Side-chain changes in a nanobody designed against a DUF1801 protein

The target is a bacterial DUF1801 domain-containing protein.

Target sequence: MTSDPGTVDEYIAAAPQHARTILQEIRQVVRAAAPDAEEVISYKMPTLKQHGVLIHYGAFKHHIGVFPPVAGDATLERALEPYAGPKGNLRFPMDRPIPLSLVRRIVKLRLEQNIARASEKSSRSKRKTSGRGIL

Starting nanobody, numbered sequentially rather than by an antibody scheme: QVQLVETGGGLVQPGGSLKLSCAASGSNIRIIIAGWYRQAPGKQRELVATMISDGTTKSEDSVKGRFTISRDNAKNTVYLQMNSLKPEDTAVYYCNALILTSGALEYWGQGTQVTVSS

A model of the two together, with the target as the first chain:
Amino acid sequence: MTSDPGTVDEYIAAAPQHARTILQEIRQVVRAAAPDAEEVISYKMPTLKQHGVLIHYGAFKHHIGVFPPVAGDATLERALEPYAGPKGNLRFPMDRPIPLSLVRRIVKLRLEQNIARASEKSSRSKRKTSGRGIL
Amino acid sequence: QVQLVETGGGLVQPGGSLKLSCAASGSNIRIIIAGWYRQAPGKQRELVATMISDGTTKSEDSVKGRFTISRDNAKNTVYLQMNSLKPEDTAVYYCNALILTSGALEYWGQGTQVTVSS
């Protein structure tokens, strides 16, 4: 009985041949952008986490899907518009070069956002005396 | 604080149906990916169905044609409609969601038992 891939290595090895090189390129870029991030499988997709999710990426029939949507950087959001559906989930067609520089920028932005949120949460906890809950 | 709560589990006869619900509590939440996982005794947890916020769904091969994931955007609730249930579907079912607030965090429910037995 075959289970889901447990590692990104296993995921890529099991991917269709045309997607394997693309996945390795993306993997190299995302790991370099967040070298301290934990690499795992979630939703049967390669995932990086550091203080929360940085990126899920995976091979679909004709594209690489990237999640979650990007917010908080209007210039990057504009650059990503050609790849975004109505809800902002990203699709990078595999029949064209993957915009690896945009992928790197996505990871770096989310790392900054995750670090800032974690720092804010810590400060809010220390100041809480009469308030309710954390965000 | 975001919480996921599953309901709808129970005992059902083979061939029967159940509908599981997973309600996300919290304000200004946006579910990006939702999934239903299951874990039978002595087995690893496995994904059975996935929904992406654009409406894309996938049911895994073991349940394809029998289980359907859906959502009610107004209620921040994700469902798993389970039809033609078999004894091998007996498991604890967990909902899981990637939720965007100020960052992207993954949440798990505590699980709901589904038992298919004659």
């Amino acid at each position: 009985m075959t289970s889901d891939p447990g590692t990104v290595d296993e995921y890529i090895a099991a991917a269709p041949q045309h997607a394997r090189t693309i996945l390795q390129e993306i993997r190299q870029v995302v790991r370099a952008a967040a070298p301290d991030a934990e690499e795992v499988i979630s939703y049967k997709m390669p995932t990086l986490k550091q203080h929360g999710v940085l990126i899920h990426y995976g091979a679909f029939k004709h594209h690489i899907g990237v999640f979650p949507p990007v917010a908080g950087d209007a210039t990057l959001e504009r650059a990503l518009e050609p790849y975004a559906g109505p809800k902002g989930n990203l699709r990078f067609p595999m029949d064209r070069p993957i915009p690896l520089s945009l992928v790197r920028r996505i990871v770096k932005l989310r790392l900054e956002q995750n670090i800032a949120r974690a720092s804010e949460k810590s400060s809010r906890s220390k100041r809480k005396t009469s308030g309710r809950g954390i965000l | 604080q975001v919480q996921l709560v599953e309901t709808g589990g129970g005992l059902v006869q083979p061939g029967g149906s159940l509908k599981l619900s997973c309600a996300a509590s919290g304000s200004n939440i946006r579910i990006i990916i939702a999934g239903w996982y299951r874990q039978a005794p002595g087995k690893q947890r496995e994904l059975v169905a996935t929904m992406i916020s654009d409406g894309t769904t996938k049911s895994e091969d073991s349940v394809k044609g029998r289980f359907t994931i859906s959502r009610d955007n107004a209620k921040n609730t994700v469902y798993l409609q389970m039809n033609s249930l078999k004894p091998e579907d007996t498991a604890v079912y967990y909902c899981n969601a990637l939720i965007l607030t100020s960052g992207a965090l993954e949440y798990w429910g505590q699980g709901t038992q589904v038992t298919v037995s004659s």

All structures and binding outcomes described here come from computation, not measurement.

1. Phenylalanine in place of Ile33 in the binder's CDR1 loop, with valine in place of Ala97 in CDR3, lowers predicted affinity. Both changes add hydrophobic bulk, but neither this variant nor the starting design can be placed reliably on the target, so contacts cannot explain the loss. The starting design remains the current lead.

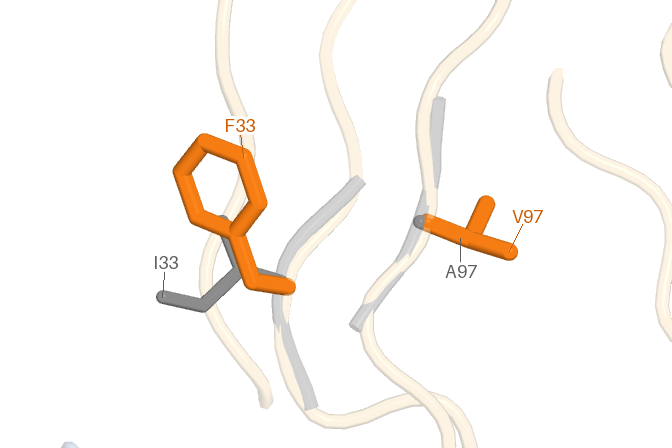
Phenylalanine at 33 and valine at 97, with the starting binder overlaid on the variant's pose; old side chains are gray, new ones orange and target residues blue, though none is near enough to appear here. These views use one predicted model apiece and draw its polar contacts as dashes; the discussion ignores those that don't recur across predictions.

2. Aspartate in place of both Gly35 (CDR1) and Ser53 (CDR2), with isoleucine in place of Asn96 (CDR3), gives a predicted loss. The binding geometry is again uncertain, leaving the cause unknown, and the changes are dropped.

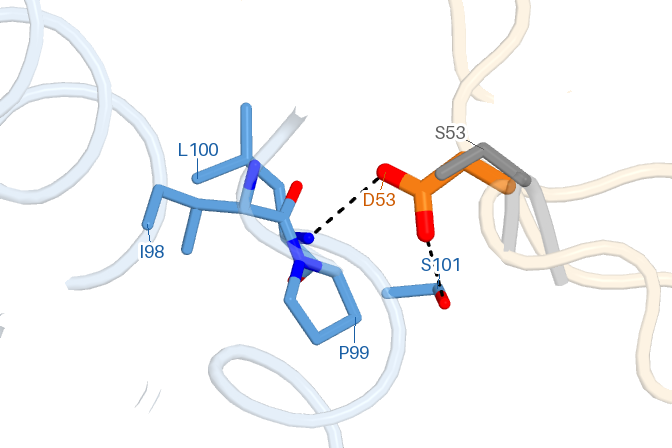
Aspartate in place of Ser53, with target Ile98, Pro99, Leu100 and Ser101, and the starting binder overlaid on the variant's pose.

3. With asparagine in place of Ser53, methionine in place of Lys58 (CDR2) and valine in place of Asn96, predicted affinity rises sharply. A well-defined complex emerges: Asn53 rests against target Lys87 and hydrogen-bonds to target Asn89, Met58 lies along target Lys44, and Val96 meets target Tyr43. Methionine may relieve repulsion between two lysines, and valine offers the aromatic ring a nonpolar partner, but the credit cannot be divided. This variant becomes the current lead.

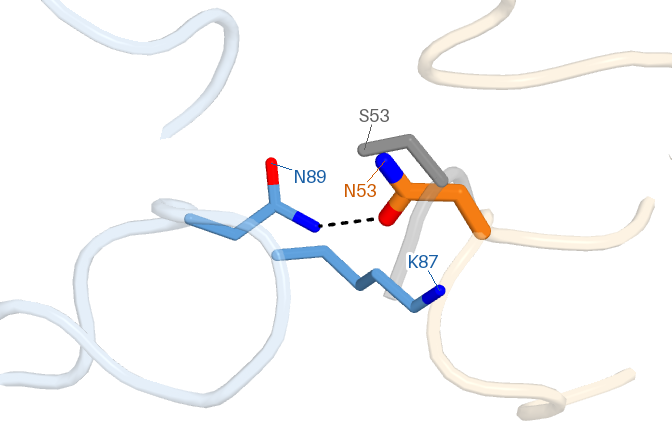
Asparagine in place of Ser53, beside target Lys87 and Asn89.

4. Proline in place of Ile33 and threonine in place of Val96 are expected to hurt badly. In the current lead both residues contact target Tyr43, and Ile33 also reaches target Phe67; the variant has no dependable placement. Proline removes a backbone hydrogen-bond donor and threonine brings a hydroxyl to a nonpolar contact, so either could unsettle this patch.

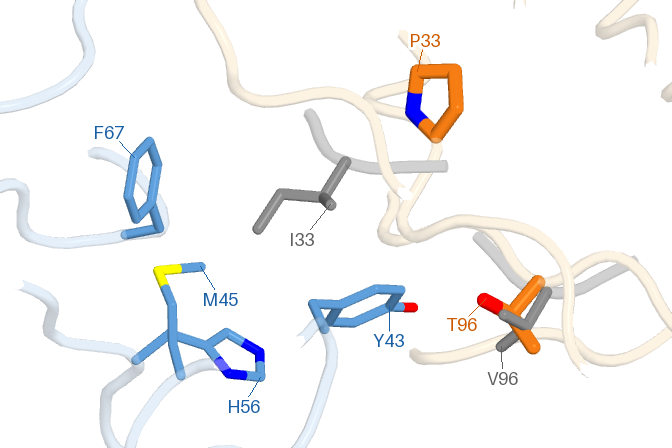
Proline at 33 and threonine at 96, overlaid on the lead's pose near target Tyr43, Met45, His56 and Phe67.

5. Valine in place of Ile33, together with isoleucine in place of Leu98 and lysine in place of Leu105 in CDR3, brings a large predicted loss. The lead's Leu98 fits against target Tyr43, Val53 and Pro68 and makes a backbone hydrogen bond to that tyrosine, while Leu105 grazes target Arg117. No convincing complex is found for the variant. Shorter reach at 33, altered branching at 98 and a positive charge near arginine are all possible causes.

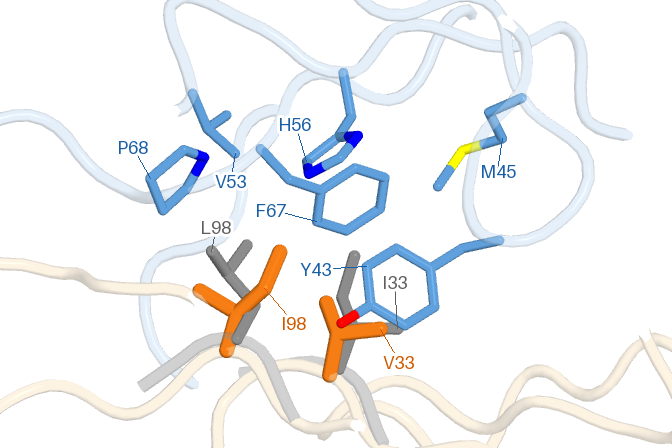
Isoleucine at 98 and valine at 33, overlaid on the lead's pose among target Tyr43, Val53, Phe67 and Pro68.

6. With glycine in place of Arg30 (CDR1) and glutamine in place of Leu98, predicted affinity falls steeply. Arg30's hydrogen bond to the backbone of target Lys87 disappears, and glycine makes no lasting contact. Gln98 trades leucine's contacts for a hydrogen bond to target His56, while Met58 gains contact with target Phe60. These additions apparently cannot repay the lost packing and hydrogen bonds.

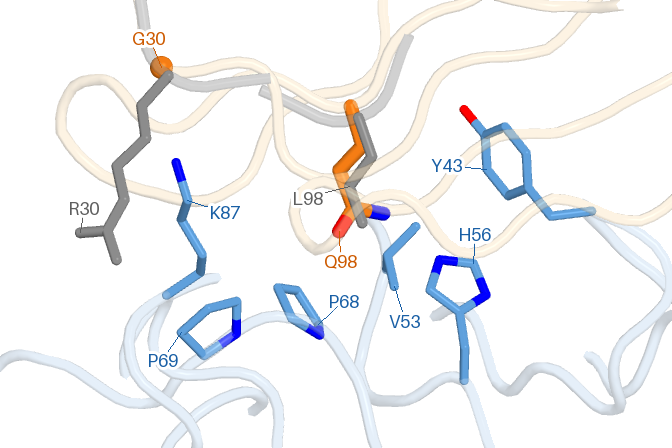
Glutamine at 98 and glycine at 30, with target Tyr43, Val53, His56, Pro68 and Lys87.

7. Tryptophan in place of Arg30 and glutamine in place of Met58 leave predicted affinity about the same. Trp30 gives up the hydrogen bond and only brushes target Pro69 and Lys87. Gln58 lies against target Lys44 as methionine does, suggesting that another long, uncharged side chain can serve. Arg30 seems dispensable, which points toward position 98 as the main problem in variant 6. The current lead is retained.

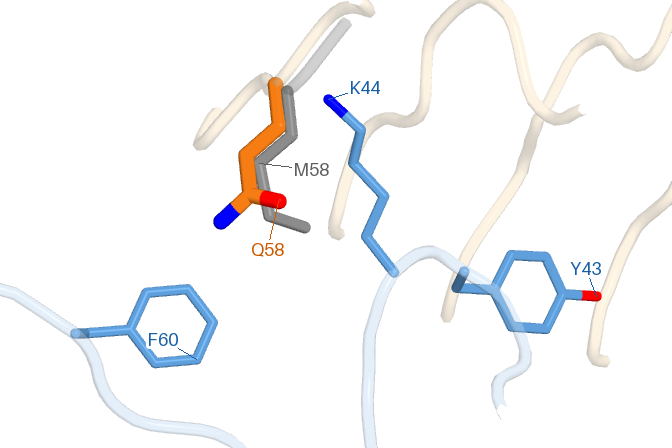
Glutamine in place of Met58, with target Tyr43, Lys44 and Phe60.

8. This variant has glutamate in place of Ile33, leucine in place of Asp54 (CDR2) and isoleucine in place of Leu105, and predicted affinity decreases greatly. Its position on the target is unresolved. Judging from the lead, it would put a charge against target Tyr43 and Phe67 and remove Asp54's salt bridge to target Arg91. Both seem costlier than altering Leu105's faint contact with target Arg117.

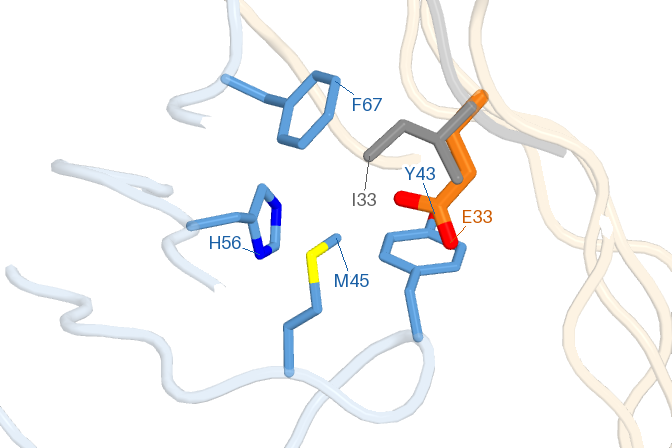
Glutamate at 33, overlaid on the lead's pose near target Tyr43, Met45, His56 and Phe67.

9. Serine in place of Thr50 and threonine in place of Ser59, both in CDR2, with tyrosine in place of Ala104 in CDR3, make little difference to predicted affinity. Alanine meets only target Pro68, whereas the tyrosine also covers target Pro69 and Arg110. However, Ser50 keeps little of threonine's contact with target Tyr43, and target Lys44 loses both its hydrogen bond to the backbone at 59 and its packing with Met58. Gains and losses may cancel, and the lead stands.

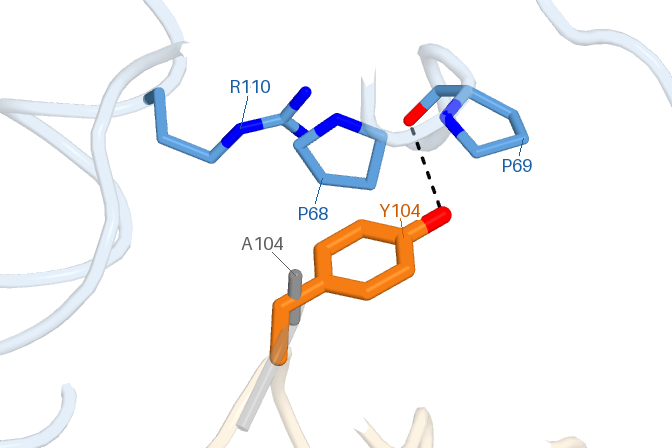
Tyrosine in place of Ala104, with target Pro68, Pro69 and Arg110.

10. Asparagine in place of Ile33 and serine in place of Leu105 produce a large predicted loss. The variant finds no reliable binding geometry. Since Leu105 only skims target Arg117, the likelier cause is a polar amide where isoleucine supplies a hydrophobic surface for target Tyr43 and Phe67.

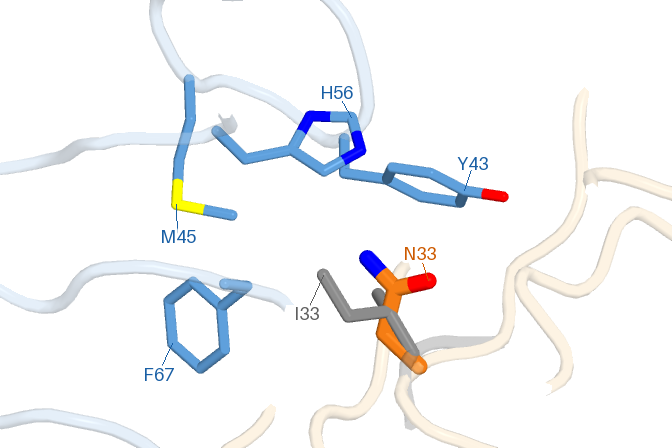
Asparagine at 33, overlaid on the lead's pose near target Tyr43, Met45, His56 and Phe67.

11. With histidine in place of Ser59 and leucine in place of Gly103 (CDR3), predicted affinity increases. His59 only grazes target Lys44, without serine's backbone hydrogen bond, and Leu103 extends glycine's light touch on target Arg117 to target Arg110 and Gln113. The firmer gains lie nearby: Ala104's backbone hydrogen-bonds to target Arg110, and Glu106 settles against target Val53. The benefit may therefore come from how CDR3 is seated. Both changes enter the current lead.

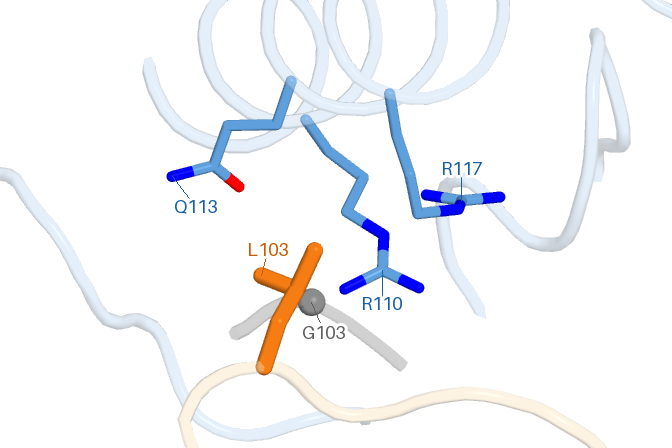
Leucine in place of Gly103, with target Arg110, Gln113 and Arg117.

12. Glutamine in place of Asp54 and glutamate in place of Ala104 are expected to hurt severely. The modelled complex becomes uncertain. Neutral glutamine cannot preserve the salt bridge to target Arg91, and glutamate puts a charge where alanine nestles against target Pro68. Any attraction to nearby target Arg110 appears insufficient to compensate.

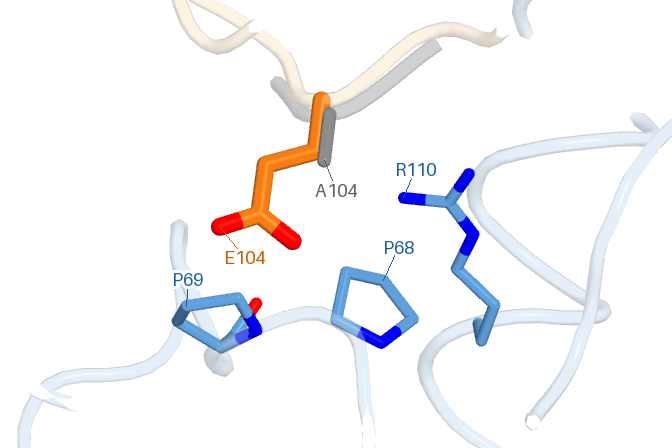
Glutamate at 104, overlaid on the lead's pose near target Pro68, Pro69 and Arg110.

13. With phenylalanine in place of Leu98 and asparagine in place of Leu105, predicted affinity falls sharply. Phe98 keeps leucine's contact with target Pro68 and adds target Val53 and His56, but Glu106 loses its hold on that valine. Leu105, which in this lead lies against target Arg117, gives way to a hydrogen bond, and Asn53 gains one to the backbone of target Lys87. The contacts do not readily explain so large a loss, though the ring may crowd its neighbours.

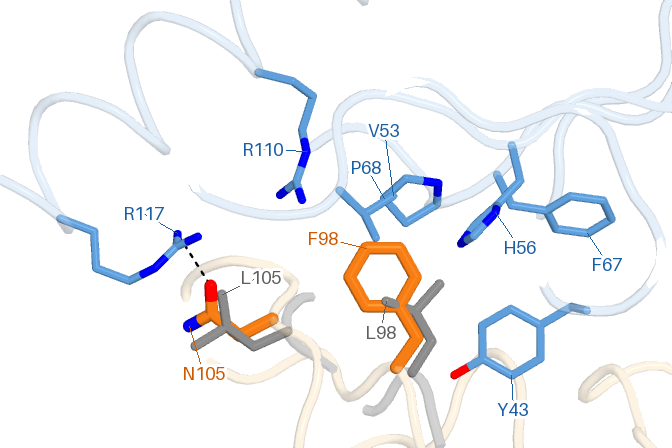
Phenylalanine at 98 and asparagine at 105, with target Val53, His56, Pro68 and Arg117.

14. Alanine in place of Ser102 and threonine in place of Leu103, both in CDR3, yield a predicted gain. Position 102 loses a marginal contact with target Ala71, while Thr103 still brushes target Arg110 and Arg117 but no longer Gln113. Such slight contacts do not account for the improvement, which might reflect the loop's conformational preferences. The variant becomes the current lead.

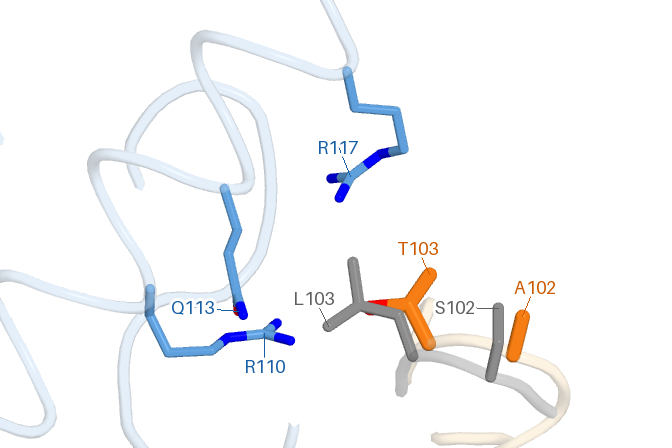
Threonine at 103 and alanine at 102, with target Arg110, Gln113 and Arg117.

15. Histidine in place of Ile33 and tryptophan in place of Ile52 (CDR2) greatly decrease predicted affinity. In the lead the two isoleucines share target Phe67, with Ile33 also on target Tyr43 and Ile52 on target Phe60. The variant cannot be positioned with confidence; a polar ring and a very bulky one probably fit this surface poorly.

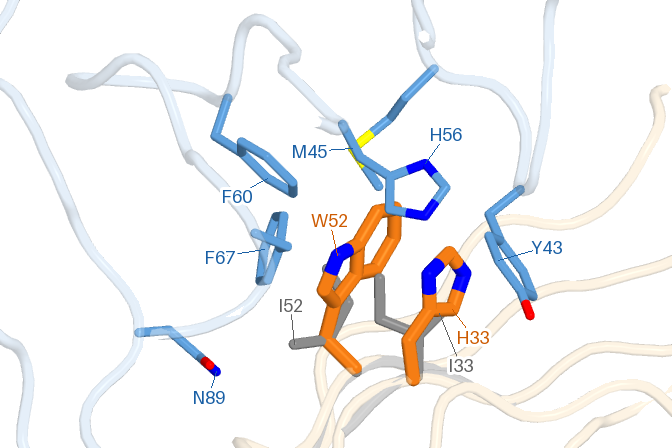
Tryptophan at 52 and histidine at 33, overlaid on the lead's pose near target Tyr43, Phe60 and Phe67.

16. Valine in place of Ile52 and asparagine in place of His59 are expected to hurt. Val52 still meets target Phe67 but falls short of target Phe60, although Ile33 gains contact with target His56. In this lead His59 makes a backbone hydrogen bond to target Lys44, and Asn59 preserves it. The shorter side chain at 52 is thus the more plausible cause.

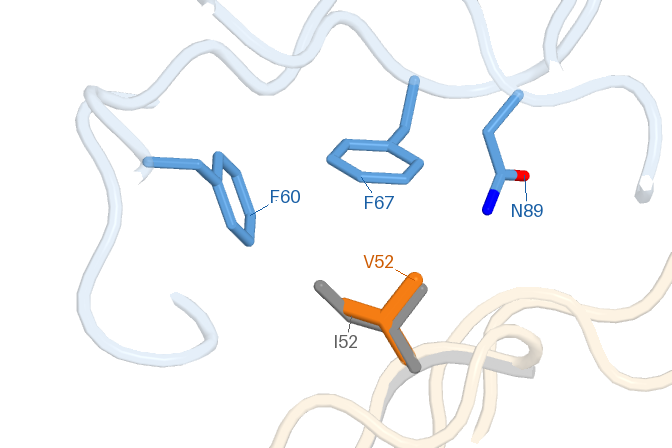
Valine in place of Ile52, with target Phe60, Phe67 and Asn89.

17. Tyrosine in place of each of Thr50, Leu98 and Glu106 (CDR3) gives a large predicted loss. All three original residues engage target Tyr43: Thr50 by packing, Leu98 through a backbone hydrogen bond, and Glu106 through another hydrogen bond. The variant has no trustworthy placement. Three new rings could overfill this region, and tyrosine cannot reproduce Glu106's salt bridge to target Lys49.

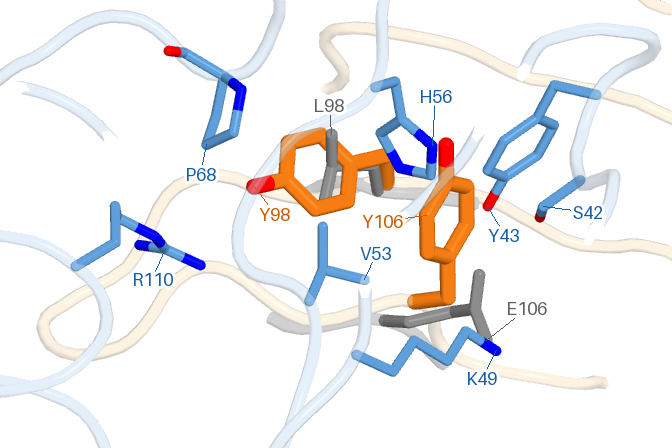
Tyrosines at 106 and 98, overlaid on the lead's pose near target Tyr43, Lys49, Val53 and Pro68.

The best design overall is variant 14, with a confidently modelled interface and predicted affinity far above that of the start. It carries Asn53, Met58 and Val96 from variant 3, His59 from variant 11, and its own Ala102 and Thr103.

Final sequence: QVQLVETGGGLVQPGGSLKLSCAASGSNIRIIIAGWYRQAPGKQRELVATMINDGTTMHEDSVKGRFTISRDNAKNTVYLQMNSLKPEDTAVYYCVALILTATALEYWGQGTQVTVSS

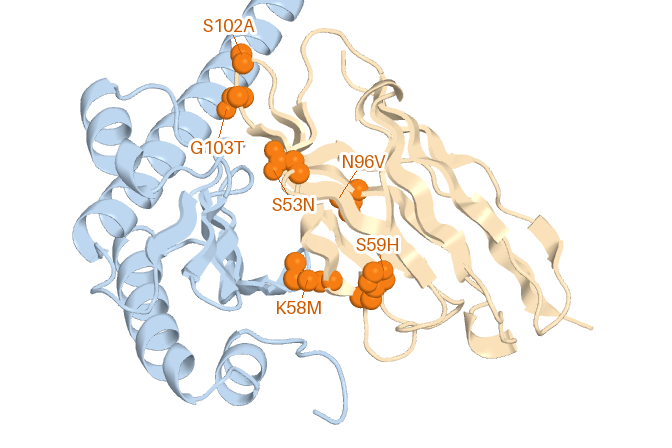
The whole final complex, with the target pale blue, the binder pale orange and side chains that differ from the start as orange spheres.

The predictions favor medium-sized aliphatic side chains against the target's Tyr43, Phe60, Phe67 and Pro68, supplied by binder Ile33, Ile52, Val96 and Leu98. Target Tyr43 is the hub, also contacted by binder Thr50 and Glu106 and by framework residues Tyr37 and Leu47. Around this core, they favor acidic or neutral partners for the target's basic residues: aspartate at binder position 54 for Arg91, glutamate at 106 for Lys49, asparagine at 53 for Lys87 and neighbouring Asn89, and methionine or glutamine at 58 for Lys44.

Binder positions 30, 59, 102 and 103 appear more permissive, and 104 accommodates alanine or tyrosine. Leucine is the safest choice at 105, although its replacements always accompany a change in the core.

The predictions disfavor polar, charged or aromatic replacements in the aliphatic core, removal of either salt bridge, and glutamate at 104. Even conservative changes at 33, 52 and 98 occur only in variants of lower predicted affinity, suggesting that shape matters as well as hydrophobicity. Because every variant combines changes, these preferences are inferred from the overall pattern.